# Nanobody substitutions against a Brachyspira BspA-like protein

The target was the surface antigen BspA-like protein from Brachyspira pilosicoli.

Target sequence: MPKNLKTIESAAFDKLKMEKLIFPDGLETIEGFAFSVCNMKTVVIPDSVTSIGEQAFESCKNLIELKLPNNIKTLETRVFSSCYALKSITIPASVIEIKEFAFYYSTGLESIIFLSTTPPTIGQSDFSGTVLKTIYVPKGSKEQYEKLKSQAGIPDSIEIIEQQQN

Starting nanobody, numbered sequentially along the chain: EVQLQESGGGLVQAGGSLRLSCAASGSVSSDYEMGWYRQAPGKQREVVAVINPGDNPGYVDSVKGRFTISRDNAKNTVYLQMNSLKPEDTAVYYCNVYDPDEGSIREWGKGTLVTVSS

Backbone model:
Amino acid sequence: MPKNLKTIESAAFDKLKMEKLIFPDGLETIEGFAFSVCNMKTVVIPDSVTSIGEQAFESCKNLIELKLPNNIKTLETRVFSSCYALKSITIPASVIEIKEFAFYYSTGLESIIFLSTTPPTIGQSDFSGTVLKTIYVPKGSKEQYEKLKSQAGIPDSIEIIEQQQN
Amino acid sequence: EVQLQESGGGLVQAGGSLRLSCAASGSVSSDYEMGWYRQAPGKQREVVAVINPGDNPGYVDSVKGRFTISRDNAKNTVYLQMNSLKPEDTAVYYCNVYDPDEGSIREWGKGTLVTVSS
């Protein structure tokens, strides 16, 4: 990719058979569908990115390592839907909203790590079709996330554990 | 080729119920997601409910608890049971099929109108 690229446009790499992806340092926006149905195993999105469009990584079936930028506020509709190999995800503290179906049918997803002491808004279907077992939250925030669990339709069997990240 | 046929729309009073069905003909894989979308006057088409082959339904929050999606794989048919209807549910409802391995929506139906009067 060009080194000074600021925007990856809609569907730019849709269905591309790409094993390795390196983002330019100045990237600010990944538009919708940009990497839909891609075969990457690792996606490390630079912290310069503040916007990731809907379905941008939908059906990235081989994705196992994912790092989200720490300045993004919204996880858009279906952004990581059908990411079958993704086992865990860390939600940056900047995220205040997770829109519909963000992880819908990500059938390998076992755990979520929230970095904010304040839960984001979450739709009830954001984690439908996952194998979620455990939600990790910052120390002191368990009660707030228990309310979210009930409101988001997350089964009672899923355990919320406070982490000492300190 | 896949063709989709919706039925069950109509006029109903607020608080009422309707059941939509959509039969798919042609080459429909059991691995496809099936779903319902709607388009209200002056708005863009939006997702209402989806169901994947493992019978894992997903709903937009505004219909959760009121609408139920189900599928019959033997008949290649998806259903939407709509209860406690509100005037804001008024829209043309479209069914579709989606192949997550191909990443595109394969086919849309022609839509069925649902009108909810106050």

All structures and outcomes here were computed, and none was tested experimentally.

## The CDR3 loop

Y98L, in the binder's CDR3, was predicted to be harmless, ranking about level with the start, and was not kept. Tyr98 had hydrogen-bonded to target Glu58, which a leucine side chain cannot do. The variant could not be placed confidently, so the tie said little about that bond's value.

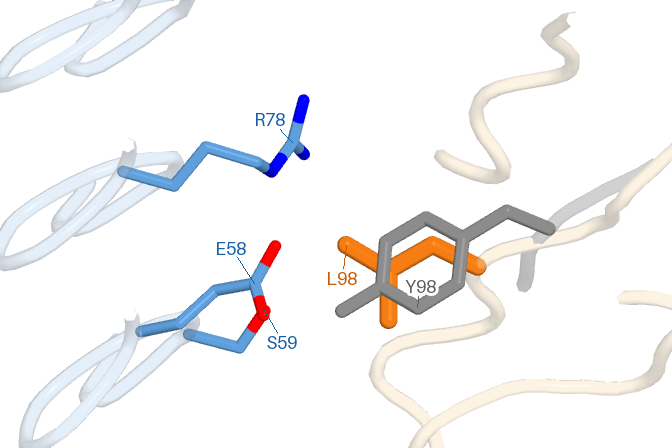
Y98L near target Glu58, Ser59 and Arg78, with the old side chain in gray, the new one in orange and target residues in blue. Dashes in these pictures mark polar contacts in a single prediction; the description keeps to bonds found in a majority of the models.

E102L ranked worse than the starting design. Binder Glu102 had only grazed target Lys15 and Val37, and the variant had no reliable pose. An acid may suit the neighborhood of that lysine better than a hydrophobic group does.

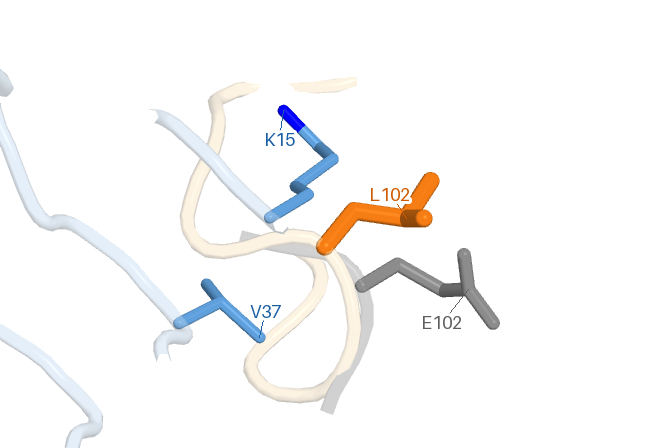
E102L with target Lys15 and Val37.

## CDR2 and CDR3 across the target surface

N52R with P57S, both in CDR2, gave a better predicted binder and became the best design so far. Binder Asn52 had packed against target Tyr104 and Tyr105, with a backbone hydrogen bond to Tyr104. The longer arginine kept the packing and added a hydrogen bond to target Ser82, although it came near the like charge of target Arg78. Binder Ser57, like the proline before it, just brushed target Tyr104 and Ser128. The new bond suggested a role for arginine, but this pair could not separate the two effects.

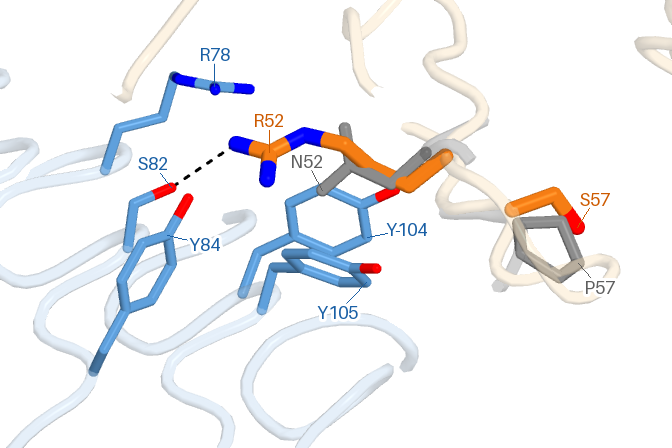
N52R and P57S with target Arg78, Ser82, Tyr84, Tyr104 and Tyr105.

N56L with G103D was predicted to be very harmful. In CDR2, Asn56 had made a backbone hydrogen bond to target Tyr104 and rested on Tyr105, while Gly103 in CDR3 lay lightly against target Val37. No dependable pose emerged. An acid beside valine might be unfavorable, but either substitution could have been responsible.

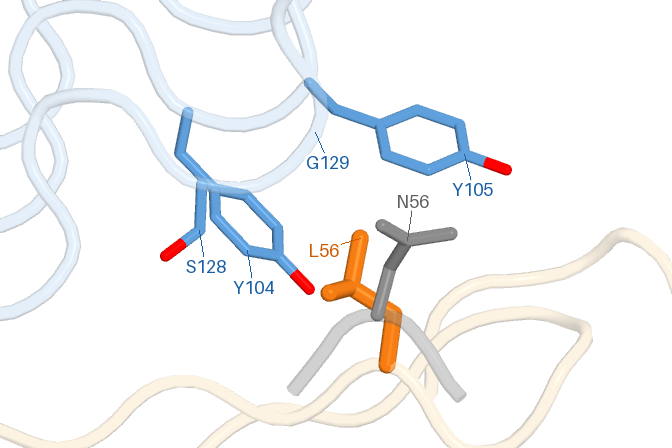
N56L with target Tyr104, Tyr105, Ser128 and Gly129.

S104R, in CDR3, ranked better and was carried forward. Binder Ser104 had skimmed target Lys15, Ser36 and Val37, whereas the arginine made no consistent contact with the target. The contacts did not explain the gain.

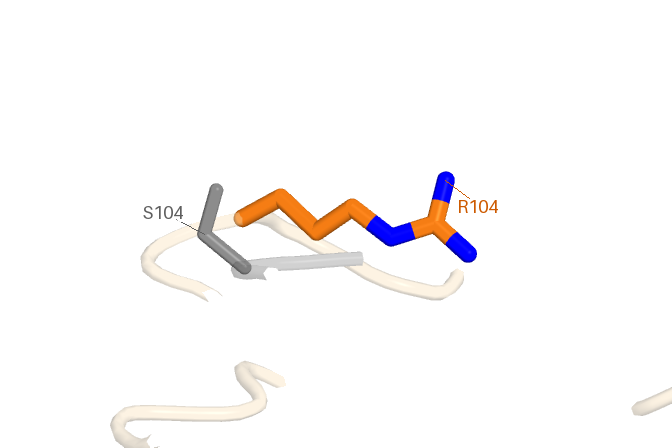
S104R, with the old binder laid onto the new pose and no target residue close enough to draw.

R52N with P53G made a much poorer predicted binder, whose placement was uncertain. It removed the binder arginine that had bonded to target Ser82 and lain against Tyr104 and Tyr105. It also replaced Pro53, which had lightly touched target Tyr105, with flexible glycine. Lost reach or a looser CDR2 could have accounted for the drop.

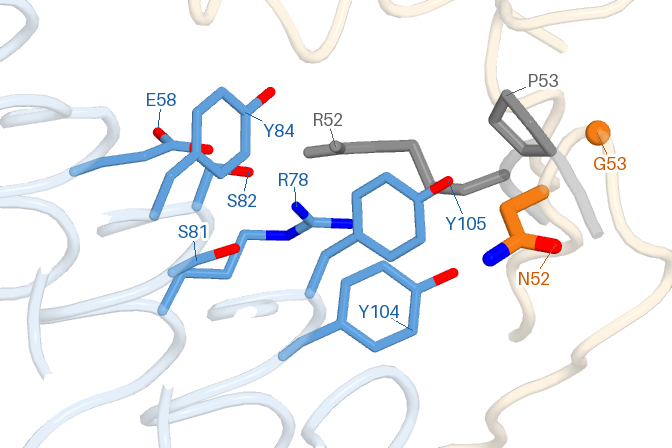
R52N and P53G with target Glu58, Arg78, Ser81, Ser82, Tyr84, Tyr104 and Tyr105.

The CDR3 pair Y98S and D101G was expected to give a weaker binder. Ser98 no longer held the hydrogen bond to target Glu58, and Gly101 gave up a salt bridge with target Lys61, merely grazing that lysine and Val37.

Elsewhere, binder Arg52 moved away from target Arg78 and bonded to Tyr84, and binder Arg104 packed against target Phe33. However, binder Arg106 now approached the positive charge of target Arg78. The new contacts apparently did not make up for shortening two polar side chains.

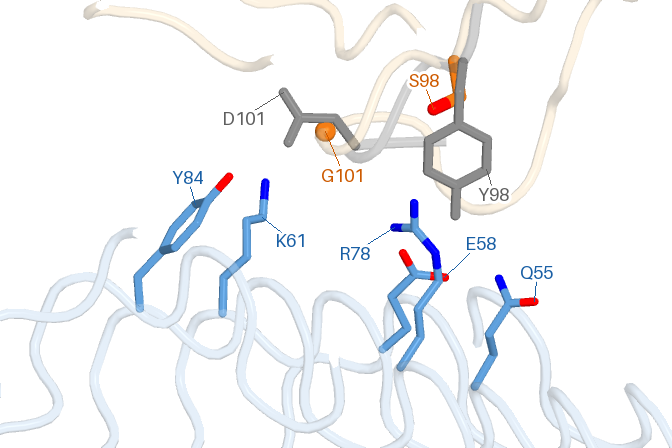
D101G and Y98S with target Gln55, Glu58, Lys61, Arg78 and Tyr84.

## Around target Tyr104, Tyr105 and Ser59

R52N alone ranked far worse than the best design so far. Binder Asn52 still packed against target Tyr104 and Tyr105 and hydrogen-bonded to Tyr104, but the bond to Ser82 was gone. This isolated the value of arginine, whose reach to polar groups beyond the tyrosines probably outweighed any repulsion from target Arg78.

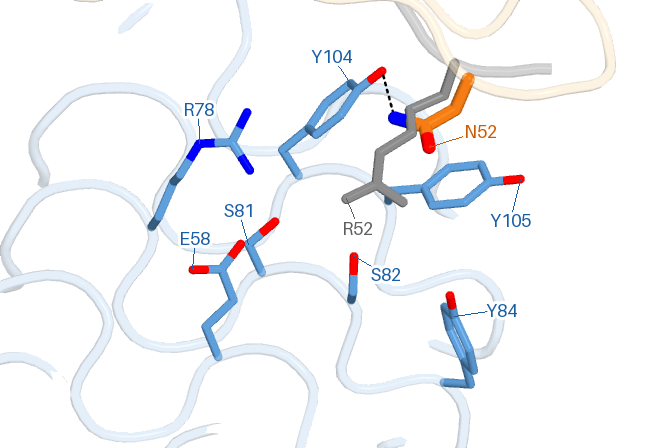
R52N with target Glu58, Arg78, Ser81, Ser82, Tyr84, Tyr104 and Tyr105.

R52P with N56F was predicted to be strongly harmful and left the pose in doubt. Proline could not reproduce the binder arginine's bond to target Ser82, and it restricts the backbone. Phenylalanine put a large ring where binder Asn56 had fitted against target Tyr105 and Gly129. Since losing Arg52 was already costly, the result revealed little about Phe56.

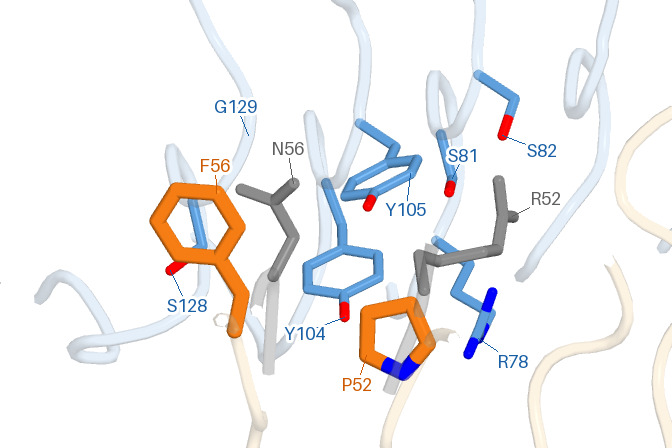
R52P and N56F with target Arg78, Ser81, Ser82, Tyr104, Tyr105, Ser128 and Gly129.

G54R in CDR2 with P100T in CDR3 gave a far poorer predicted binder. Neither glycine nor arginine at binder position 54 contacted the target consistently, and Thr100 kept the proline's backbone hydrogen bond to target Ser59. The contacts offered no explanation, although replacing glycine and proline can change which shapes a loop prefers.

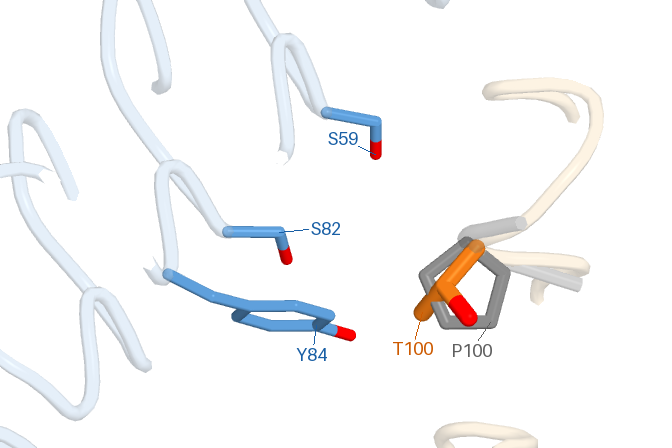
P100T with target Ser59, Ser82 and Tyr84.

N56I was predicted to be helpful and became the best design so far. Binder Ile56 kept the backbone hydrogen bond to target Tyr104 and the packing on Tyr105, while leaning on Ser128 instead of Gly129. The gain came even though binder Val50 lost its packing against target Phe101.

A backbone bond does not require asparagine's amide, so a hydrophobic side chain may simply have suited the tyrosine ring better. Leucine and phenylalanine had appeared here only alongside other substitutions, leaving open whether isoleucine's particular shape mattered.

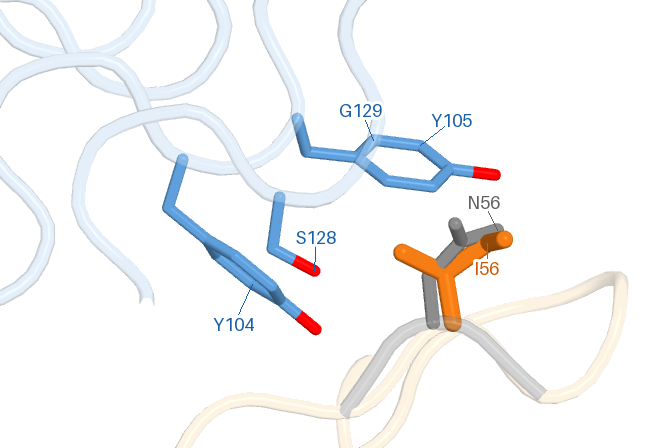
N56I with target Tyr104, Tyr105, Ser128 and Gly129.

## CDR2, CDR1 and the target's aromatic patch

G58D, in CDR2, was expected to make a much weaker binder. Gly58 had sat in light contact with target Phe101, Tyr104 and Ser125, and the variant had no trustworthy pose. Pressing a carboxylate against two aromatic rings would probably strip away its water without offering a compensating charge, and space may also have been short.

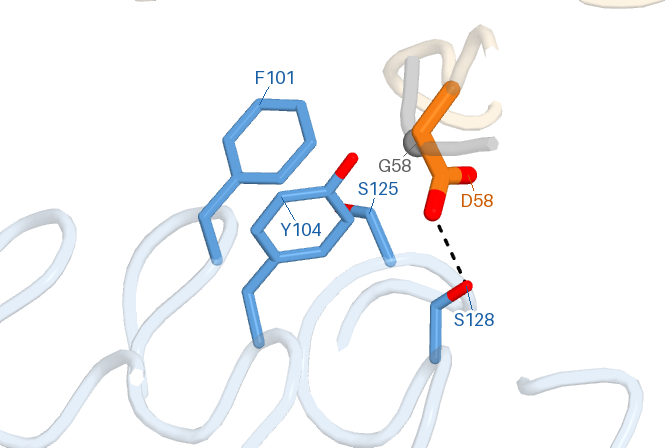
G58D with target Phe101, Tyr104, Ser125 and Ser128.

R52P with I56N ranked far worse, with no convincing placement on the target. It removed both the bond from binder Arg52 to target Ser82 and the packing of binder Ile56 against target Tyr105 and Ser128. The drop agreed with the single substitutions that had favored those two binder residues.

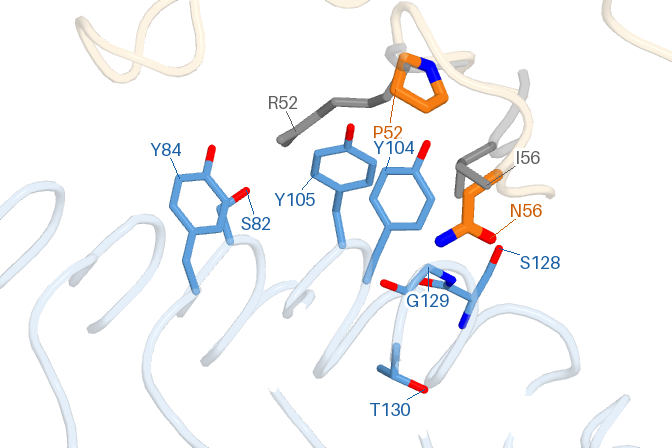
R52P and I56N, laid onto the earlier design's pose, with target Ser82, Tyr84, Tyr104, Tyr105, Ser128, Gly129 and Thr130.

P53G with G58A gave a better predicted binder, and both were kept. Binder Ala58 packed against target Phe101 and Tyr104, which glycine had scarcely reached. Binder Gly53 lost the proline's backbone hydrogen bond to target Tyr105 and only brushed that residue.

Nearby, binder Val50 regained its packing on target Phe101, and binder Asp61 settled against target Gln124. Binder Arg52 stopped packing on target Tyr104, moved away from Arg78 and gained a hydrogen bond to Tyr84. A methyl group plausibly filled a small nonpolar space that aspartate had not suited, while glycine may have let the loop adjust. Neither substitution was tested alone, so the credit belonged to the pair.

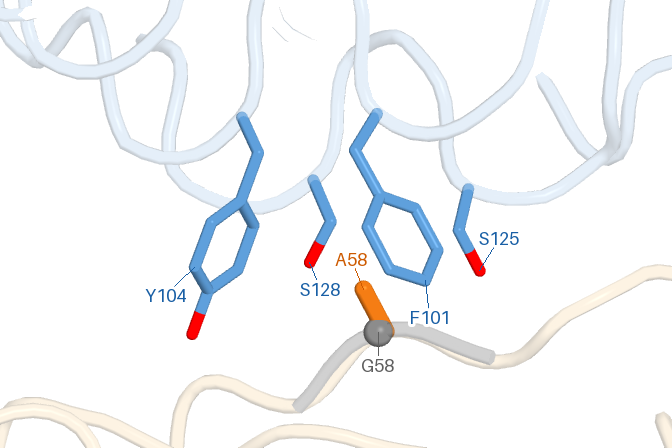
G58A with target Phe101, Tyr104, Ser125 and Ser128.

R52W with G103I was predicted to be very harmful, and its pose was unreliable. Binder Arg52 had been bonding to target Ser82 and Tyr84 while packing on Tyr84 and Tyr105. Tryptophan offers a broad ring but lacks arginine's flexible reach and multiple hydrogen-bond donors. Isoleucine also added bulk where binder Gly103 had just touched target Val37, so the cause remained ambiguous.

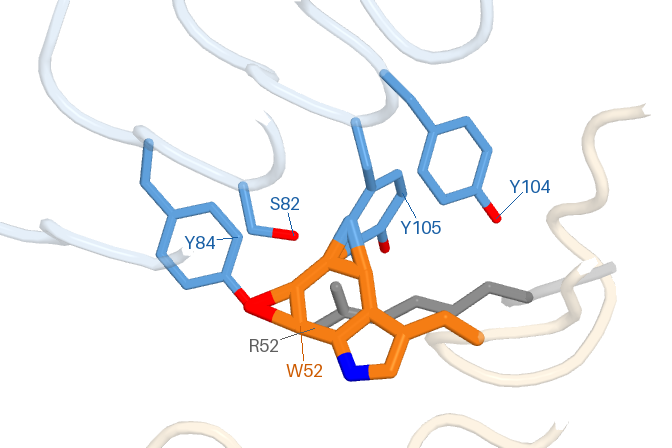
R52W with target Ser82, Tyr84, Tyr104 and Tyr105.

E33D in CDR1 with R52N ranked far worse and could not be positioned with confidence. Binder Glu33 had formed a salt bridge with target Arg78, and aspartate keeps the charge on a shorter side chain. Giving up binder Arg52, with its bonds to target Ser82 and Tyr84, might have been enough to explain the loss.

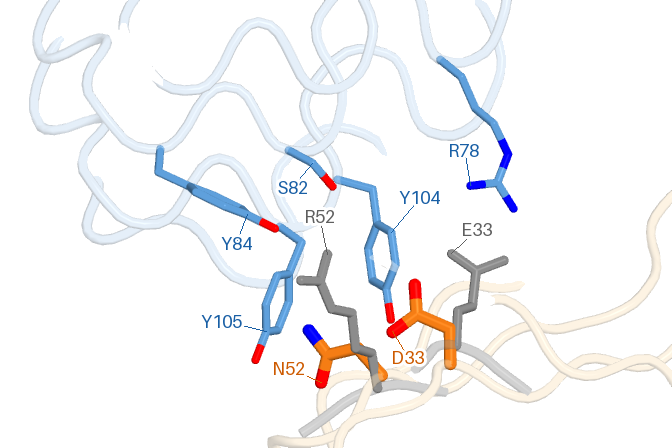
R52N and E33D, laid onto the earlier design's pose, with target Arg78, Ser82, Tyr84, Tyr104 and Tyr105.

## The whole interface

The best design overall carried N52R, P53G, N56I, P57S, G58A and S104R. It ranked far better than the start and had a confidently predicted interface.

Final sequence: EVQLQESGGGLVQAGGSLRLSCAASGSVSSDYEMGWYRQAPGKQREVVAVIRGGDISAYVDSVKGRFTISRDNAKNTVYLQMNSLKPEDTAVYYCNVYDPDEGRIREWGKGTLVTVSS

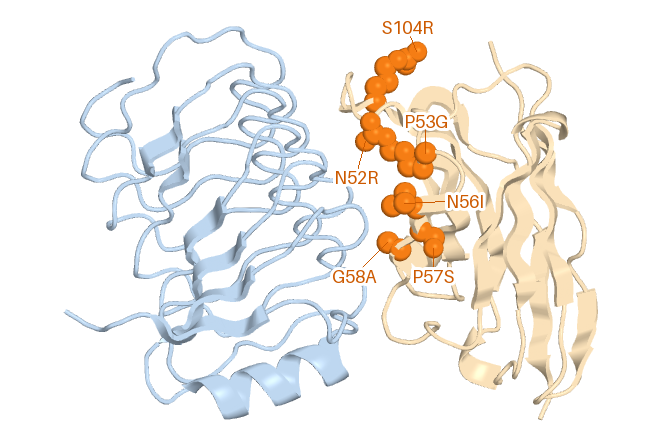
The final complex, with the target in pale blue, the binder in pale orange and side chains that differ from the start as orange spheres.

The predictions favored a CDR2 fitted closely to target Phe101, Tyr104 and Tyr105. The clearest preference was for arginine at binder position 52, long enough to bond to target Ser82 and Tyr84. Hydrophobic Ile56 was favored against target Tyr105, as was small, uncharged Ala58, together with Gly53, against target Phe101 and Tyr104. Binder Val47 and Val50 completed this packing. Binder Ser57 and Tyr59 made backbone hydrogen bonds to target Ser128 and Ser125, while framework Val60 met target Glu100, and framework Asp61 and Lys64 met target Gln124.

Around that patch, the favored design kept polar partners: binder Glu33 for target Arg78, Tyr98 for Glu58, and Asp101 for Tyr84, which had replaced Lys61 as its partner. Binder Pro100 and Glu102 made backbone hydrogen bonds to target Ser59 and Lys15. Binder Arg104 was favored without an evident contact.

The predictions argued against giving up binder Arg52, placing aspartate at 58, putting leucine at 102, or trimming Tyr98 and Asp101 together. Larger residues at binder position 103, and changes at 33, 54 and 100, fared badly only in pairs, so their individual effects remained unknown.